Shaping a nanobody against a Coemansia erecta GST C-terminal domain-containing protein

The surface this nanobody covers is mostly helical, with exposed hydrophobic side chains set among charged ones and a short loop alongside. It belongs to a GST C-terminal domain-containing protein from Coemansia erecta. All structures and binding effects described here are computed, and none has been measured.

Target sequence: MVARQVELRTQINDVYELALMHKIGSTEERKIVMEKFAGAARAIIRYHEKVLEANGGNGHYFGDRVTYMDIVVLAFFCALNGQIAADMPQALDFFSEQSAPLLNKVYTTTAREPALAEFVASFRK

Starting nanobody: QVQLVESGGGLVQAGGSLRLSCAASGFRNGGIPTAWYRQAPGKEREWVAAIYGSGNYKKYADSVKGRFTISRDNAKNTVYLQMNSLKPEDTAVYYCYVPGFKDYWGQGTQVTVSA

Backbone model:
Amino acid sequence: MVARQVELRTQINDVYELALMHKIGSTEERKIVMEKFAGAARAIIRYHEKVLEANGGNGHYFGDRVTYMDIVVLAFFCALNGQIAADMPQALDFFSEQSAPLLNKVYTTTAREPALAEFVASFRK
Amino acid sequence: QVQLVESGGGLVQAGGSLRLSCAASGFRNGGIPTAWYRQAPGKEREWVAAIYGSGNYKKYADSVKGRFTISRDNAKNTVYLQMNSLKPEDTAVYYCYVPGFKDYWGQGTQVTVSA
């Protein structure tokens, strides 16, 4: 379980790093990074949607309560809807409700946690 | 609060070398993309080099390939730009840049290369 959580977290963080890399370099370098982002996004969506389906598609990676991996996805979607979309609006298309329904369910379910309200609000600055 | 401080600029003869440093504070080091940009008087700021992630992925503008080397010391939370075989056209204010929640720029360090 710990090893799988590290793997899943690393995959999300790798996609986030590619989004940050898109903010750097020449126009040509940014196009190359966009293609890498697209490939990584499609791969992690396919894999993570299966993991979430195996847990019953209930808005959680593990069991029926918020765990650390859910918070990782919450932070990712907050960044996606904010500064990532500001630089790279096409990133939203990869992580749409149609393309990634269970990942979006993790996001919306976890965002409702009252204990995380301050954390969610920090991304709007 | 993120702060970026560049150092190591100065006056140097063509063919000489300088090493720039970008020291970061207010965030955890490692894994965060860092880039160098430069701006000559009357010109747009241009990208020079970048170092990405915890791996050794590095990219350079064509104008500096083979002459400049970007590197990172995670223990010191510092990114370096080693500039060799300097030319007068390398004269500029050099800025470090970190993308993230906000875009962060240093104040810049002047590099002047005399003929």

Numbering runs sequentially along each chain, with no antibody scheme. At the start, binder A35, Y52, Y97 and P99 gather around target I24, binder G53 hydrogen-bonds to target E17, and binder D103 forms a salt bridge with target K23. Each step swaps binder residues in the baseline, the best design so far, and is judged against it.

With A35I/Y97G in place, the target is predicted to be engaged far less well. Binder A35 and Y97 both lie against target I24, and the variant has no dependable pose. Isoleucine may crowd that spot while glycine removes an aromatic wall, but the effects cannot be separated.

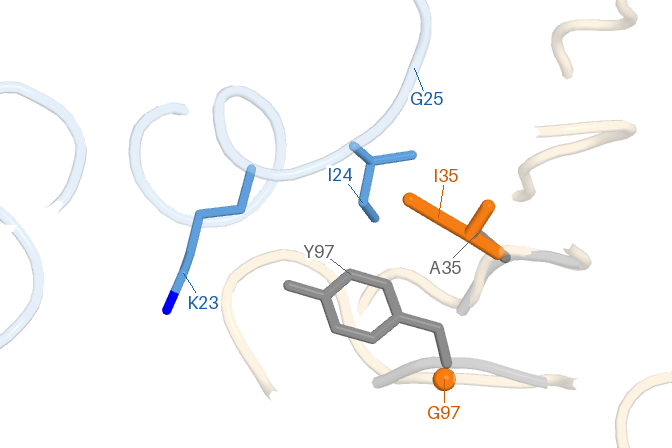
A35I/Y97G, laid onto the earlier pose near target K23, I24 and G25, with old side chains gray, new ones orange and target residues blue. Each close-up shows one of several predicted models, with close polar atoms joined by dashes; the text counts only contacts that most of the models share.

Following P99M, modelled binding is much weaker. The compact proline in CDR3 nestles against target L20, K23 and I24. With methionine the model cannot settle on a placement, perhaps because the longer chain does not fit.

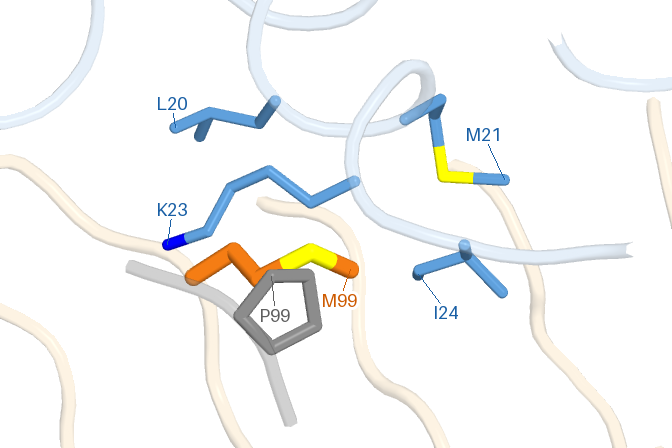
P99M beside target L20, M21, K23 and I24.

Consider A50W, which is expected to worsen binding. Binder A50 only grazes target I24, and tryptophan leaves the pose uncertain. A light contact need not mean there is room for a large ring system.

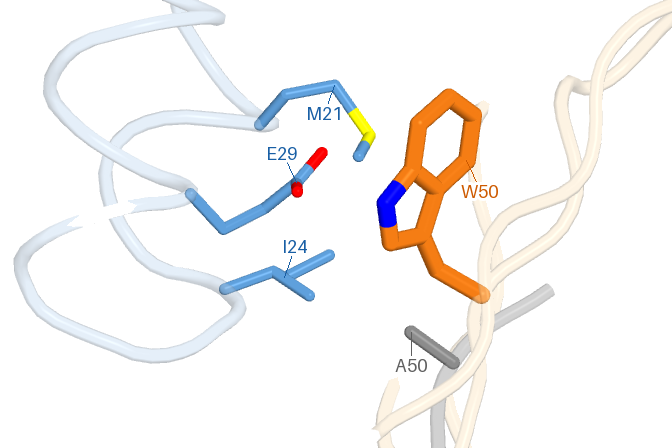
A50W near target M21, I24 and E29.

If you make A35Q/Y57H, predicted binding drops sharply and no clear pose emerges. Glutamine puts a longer, polar group beside target I24, while histidine replaces the tyrosine covering target M21. Either could spoil a hydrophobic contact.

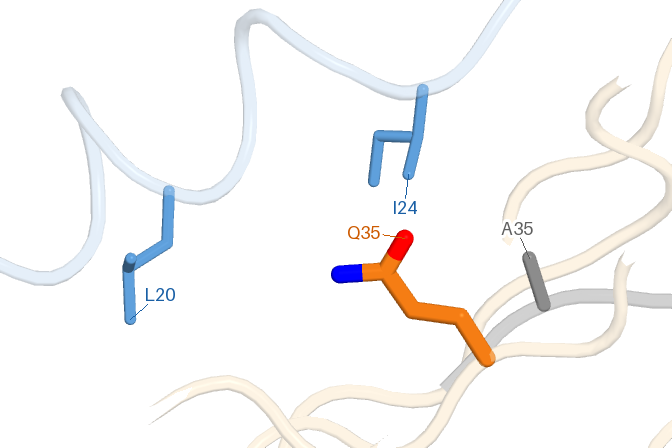
A35Q near target L20 and I24.

The computed change for P99S is a decrease in binding. Serine hydrogen-bonds to the backbone of target L20 but gives up proline's contacts with L20, K23 and I24, apparently a poor trade. Binder K59 also comes close to the like-charged target K36.

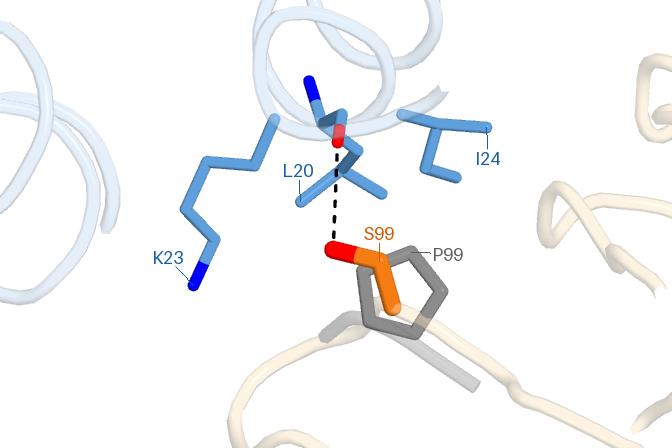
P99S beside target L20, K23 and I24.

After Y52G/P99A, predicted binding remains comparable. Glycine gives up the tyrosine's hold on target M21 and I24, only brushing E17 and M21, while alanine at 99 still meets K23 and I24. The pair is tolerated, though one swap could be offsetting the other, and neither is kept.

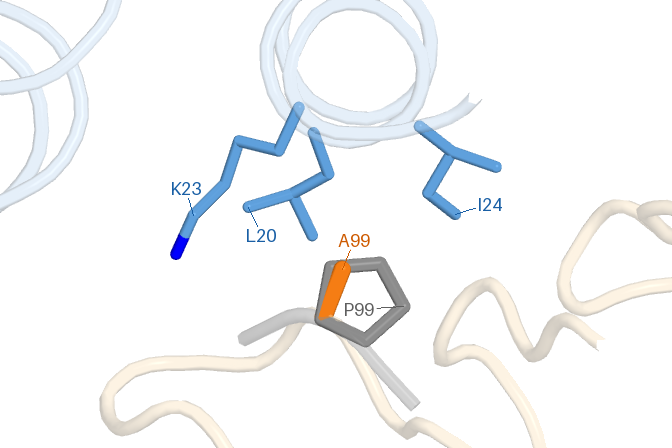
P99A beside target L20, K23 and I24.

With P99I, the modelled interaction is far poorer, and the binder has no reliable placement. Isoleucine is hydrophobic but branched and bulkier than proline. Taken together, the variants suggest that the space by target L20, K23 and I24 suits a small, nonpolar residue.

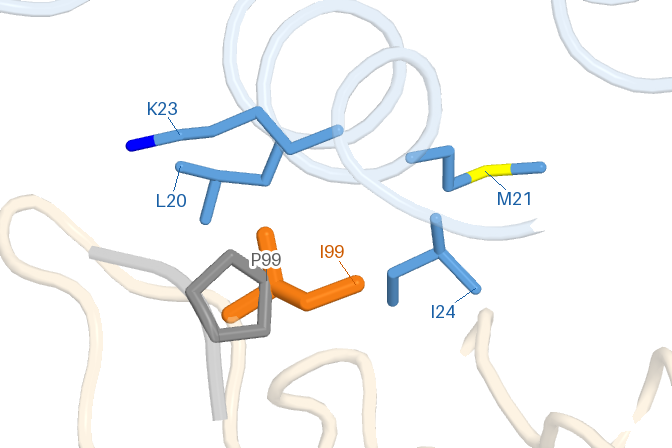
P99I, laid onto the earlier pose near target L20, M21, K23 and I24.

Following G55I/K102R, the target is predicted to be bound better, and this becomes the baseline. Binder G55 has no stable contact, whereas isoleucine reaches target D14 and L18 and makes a backbone hydrogen bond to E17. Binder Y52 and S54 gain contacts along the same helix, while P33 and P99 lose some. Neither residue at 102 holds the target steadily, so I55 is the likelier contributor, though it is not tested alone.

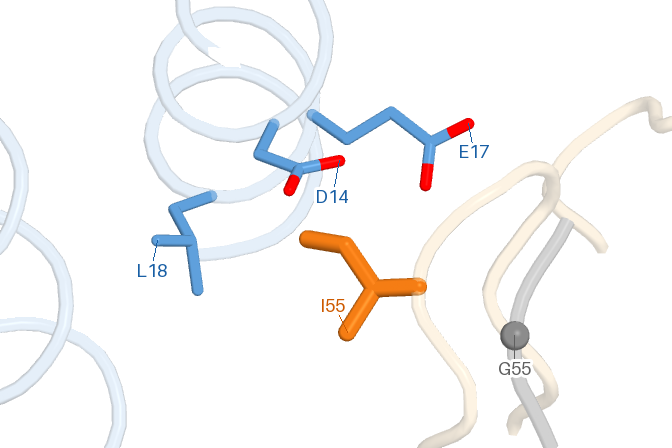
G55I near target D14, E17 and L18, with the old binder laid onto the new pose.

Consider I55H/K59N, which tends to weaken modelled binding. Histidine loses isoleucine's contacts with target D14, E17 and L18. Asparagine hydrogen-bonds to target E29 but drops the lysine's contacts with I24. Either loss could matter.

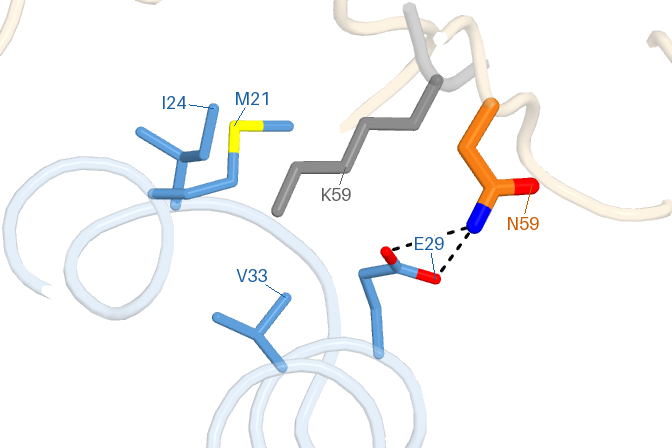
K59N near target M21, I24, E29 and V33.

If you make F101W, expected binding goes down. Tryptophan keeps target F123 and reaches A79, but loses K125 and a backbone hydrogen bond to Q83. Binder CDR2 also sheds contacts with target D14 and L18, hinting that the larger ring shifts this baseline's fit.

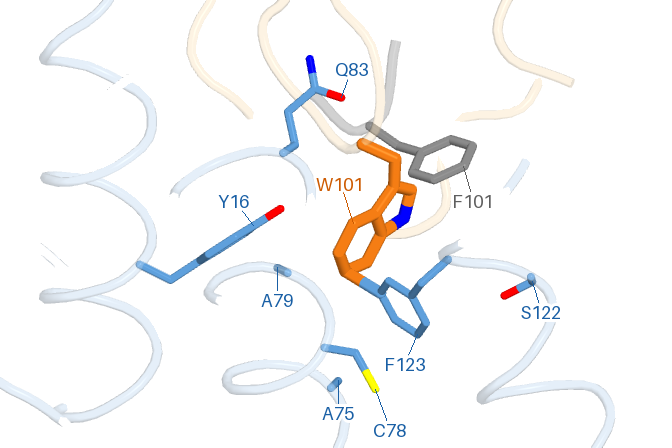
F101W among target Y16, A79, Q83, S122 and F123.

The computed change for Y52G alone is an increase in binding, so it is carried forward. The tyrosine rests on target E17, L18 and M21, while glycine hardly meets E17. Despite some losses elsewhere, binder P33 regains target L20, I55 leans on E17, and framework Y37 hydrogen-bonds to the backbone of G25. Removing the ring may let its neighbours seat better.

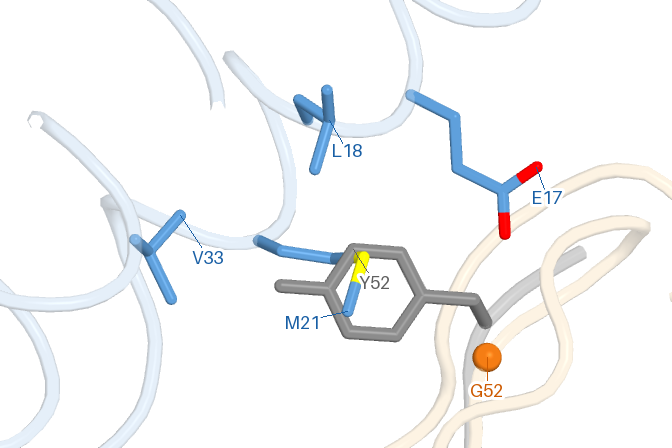
Y52G near target E17, L18, M21 and V33.

After F101W on this new baseline, predicted binding is about the same, and phenylalanine stays. Tryptophan retains target F123 and the Q83 hydrogen bond, trading S122 for contact with A79 and Q83. A swap's cost can depend on the rest of the binder.

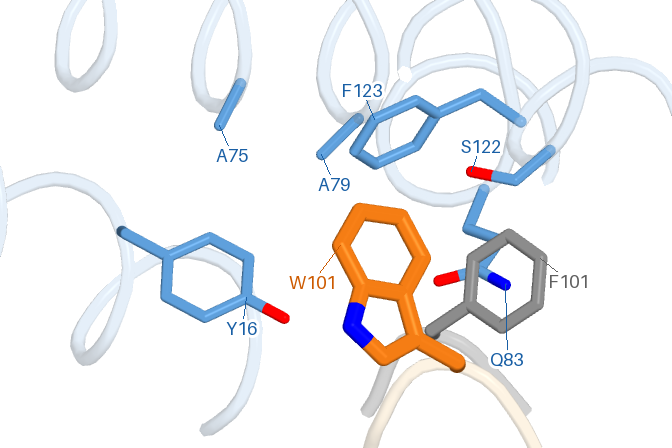
F101W among target Y16, A79, Q83, S122 and F123.

With P33K/S54D, the target is predicted to be engaged far more weakly, with no trustworthy pose. Binder P33 sits against target E17, L20 and M21, and S54 hydrogen-bonds to E17. Lysine brings charge to a largely hydrophobic patch and aspartate could repel E17, so either may be responsible.

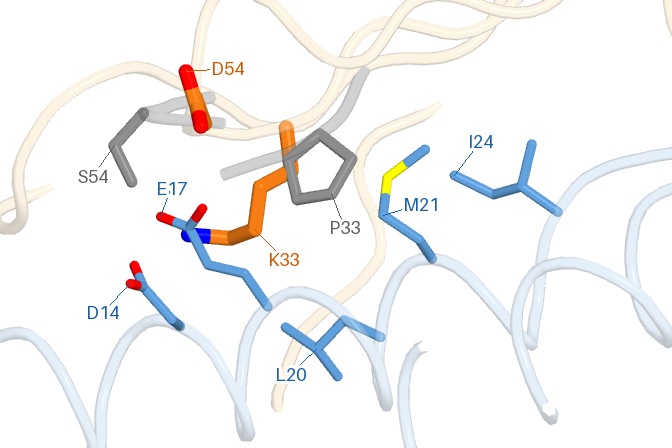
P33K/S54D near target D14, E17, L20, M21 and I24.

Following Y57R, modelled binding is weaker. The tyrosine covers target M21 and hydrogen-bonds to E29. Arginine does neither and places its positive charge near target K36, where repulsion is likely.

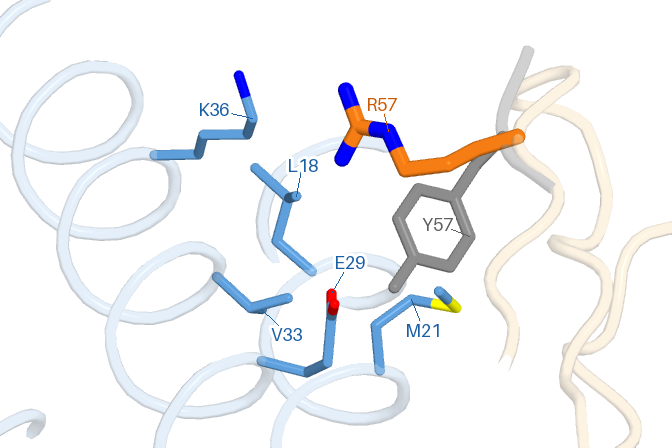
Y57R near target M21, E29, V33 and K36.

Consider Y97P, which is expected to impair binding severely and leaves the pose unresolved. It removes the ring that flanks target I24, and proline may also distort the strand leading into CDR3.

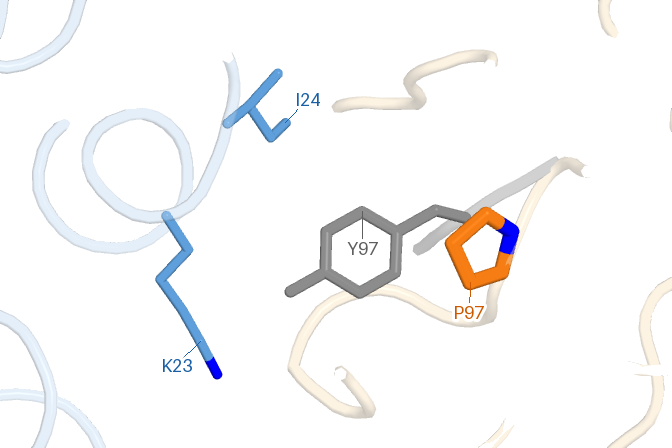
Y97P, laid onto the earlier pose near target K23 and I24.

If you make G52D/K59F, predicted binding falls. Phenylalanine extends the lysine's contact with target E29 to M21 and V33, but aspartate sits close to the like-charged E17, and the hydrogen bonds from binder I55 and Y37 disappear. Repulsion is a plausible cause, although the pairing hides what phenylalanine does alone.

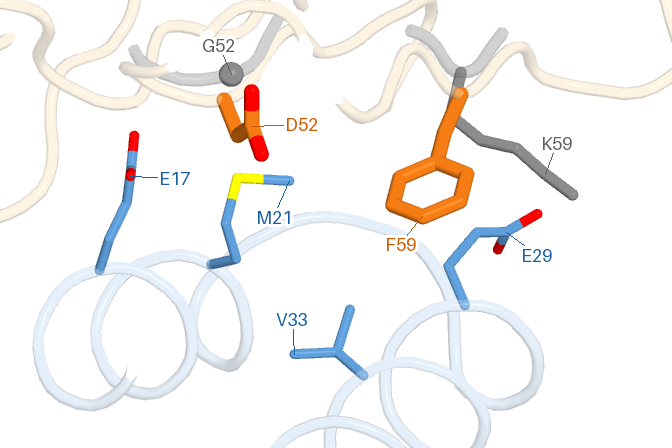
G52D/K59F near target E17, M21, E29 and V33.

The computed change for I32Y is a gain in binding, making it the new baseline. Binder I32 only skims target L20, whereas tyrosine lies against it, probably burying more of the leucine. Binder P33 also picks up target I24, and Y57 picks up V33.

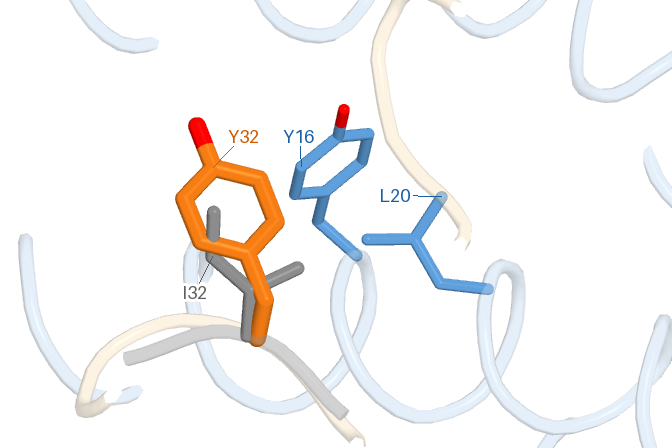
I32Y beside target Y16 and L20.

After Y57R on this baseline, predicted binding again deteriorates. The tyrosine now spans target M21, V33 and K36, and arginine exchanges that coverage for a like-charge approach to K36.

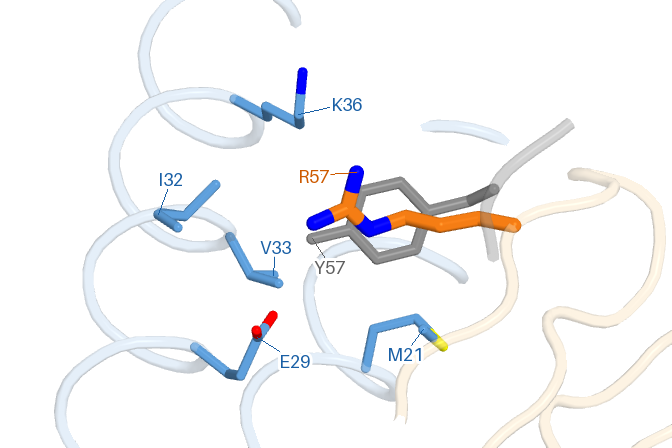
Y57R near target M21, E29, V33 and K36.

With F101W in place here, the target is predicted to be engaged about as well as by the baseline, which stands. Tryptophan loses target F123 and only brushes Y16, Q83 and S122, while binder Y57 loses V33. The contacts do not explain why this costs so little.

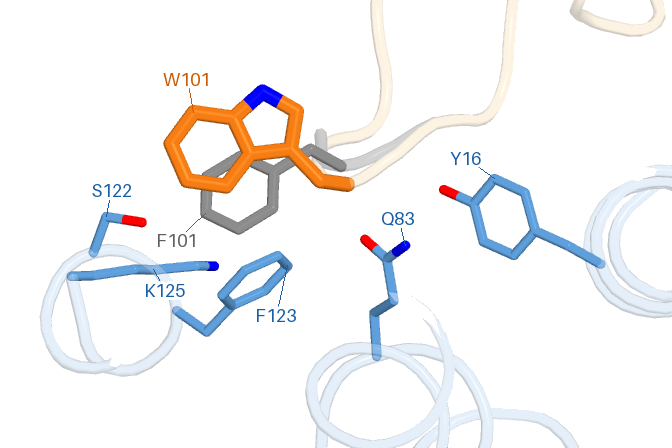
F101W near target Y16, Q83, S122 and F123.

The best design carries I32Y/Y52G/G55I/K102R. It is predicted to bind far better than the starting nanobody, with moderate confidence in the modelled interface.

Final nanobody: QVQLVESGGGLVQAGGSLRLSCAASGFRNGGYPTAWYRQAPGKEREWVAAIGGSINYKKYADSVKGRFTISRDNAKNTVYLQMNSLKPEDTAVYYCYVPGFRDYWGQGTQVTVSA

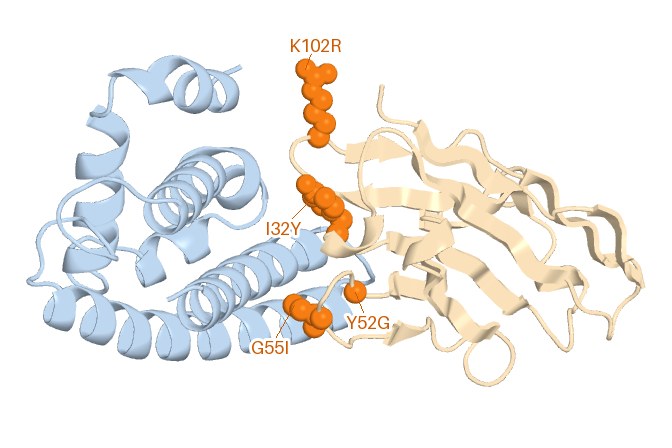
The final complex, with the target pale blue, the binder pale orange and the side chains that differ from the start as orange spheres.

The predictions favor a snug, mostly nonpolar fit around target L20, M21 and I24. That means compact binder residues at P33, A35, A50 and P99, with aromatic rings at Y32, Y97 and Y57. Along the helix bearing target D14, E17 and L18, they favor isoleucine at binder 55, with glycine at 52 beside it, and hydrogen bonds from binder 53 to 55 to E17. At the edges, the best model keeps binder D103 paired with target K23, K59 by E29, Y37 bonded to G25 and F101 against F123, where tryptophan brings no predicted gain.

The predictions disfavor extra bulk around target I24, serine at binder 99, proline at 97, and arginine at 57 near target K36. Acidic residues facing target E17 also look unfavorable, though that evidence comes only from paired swaps.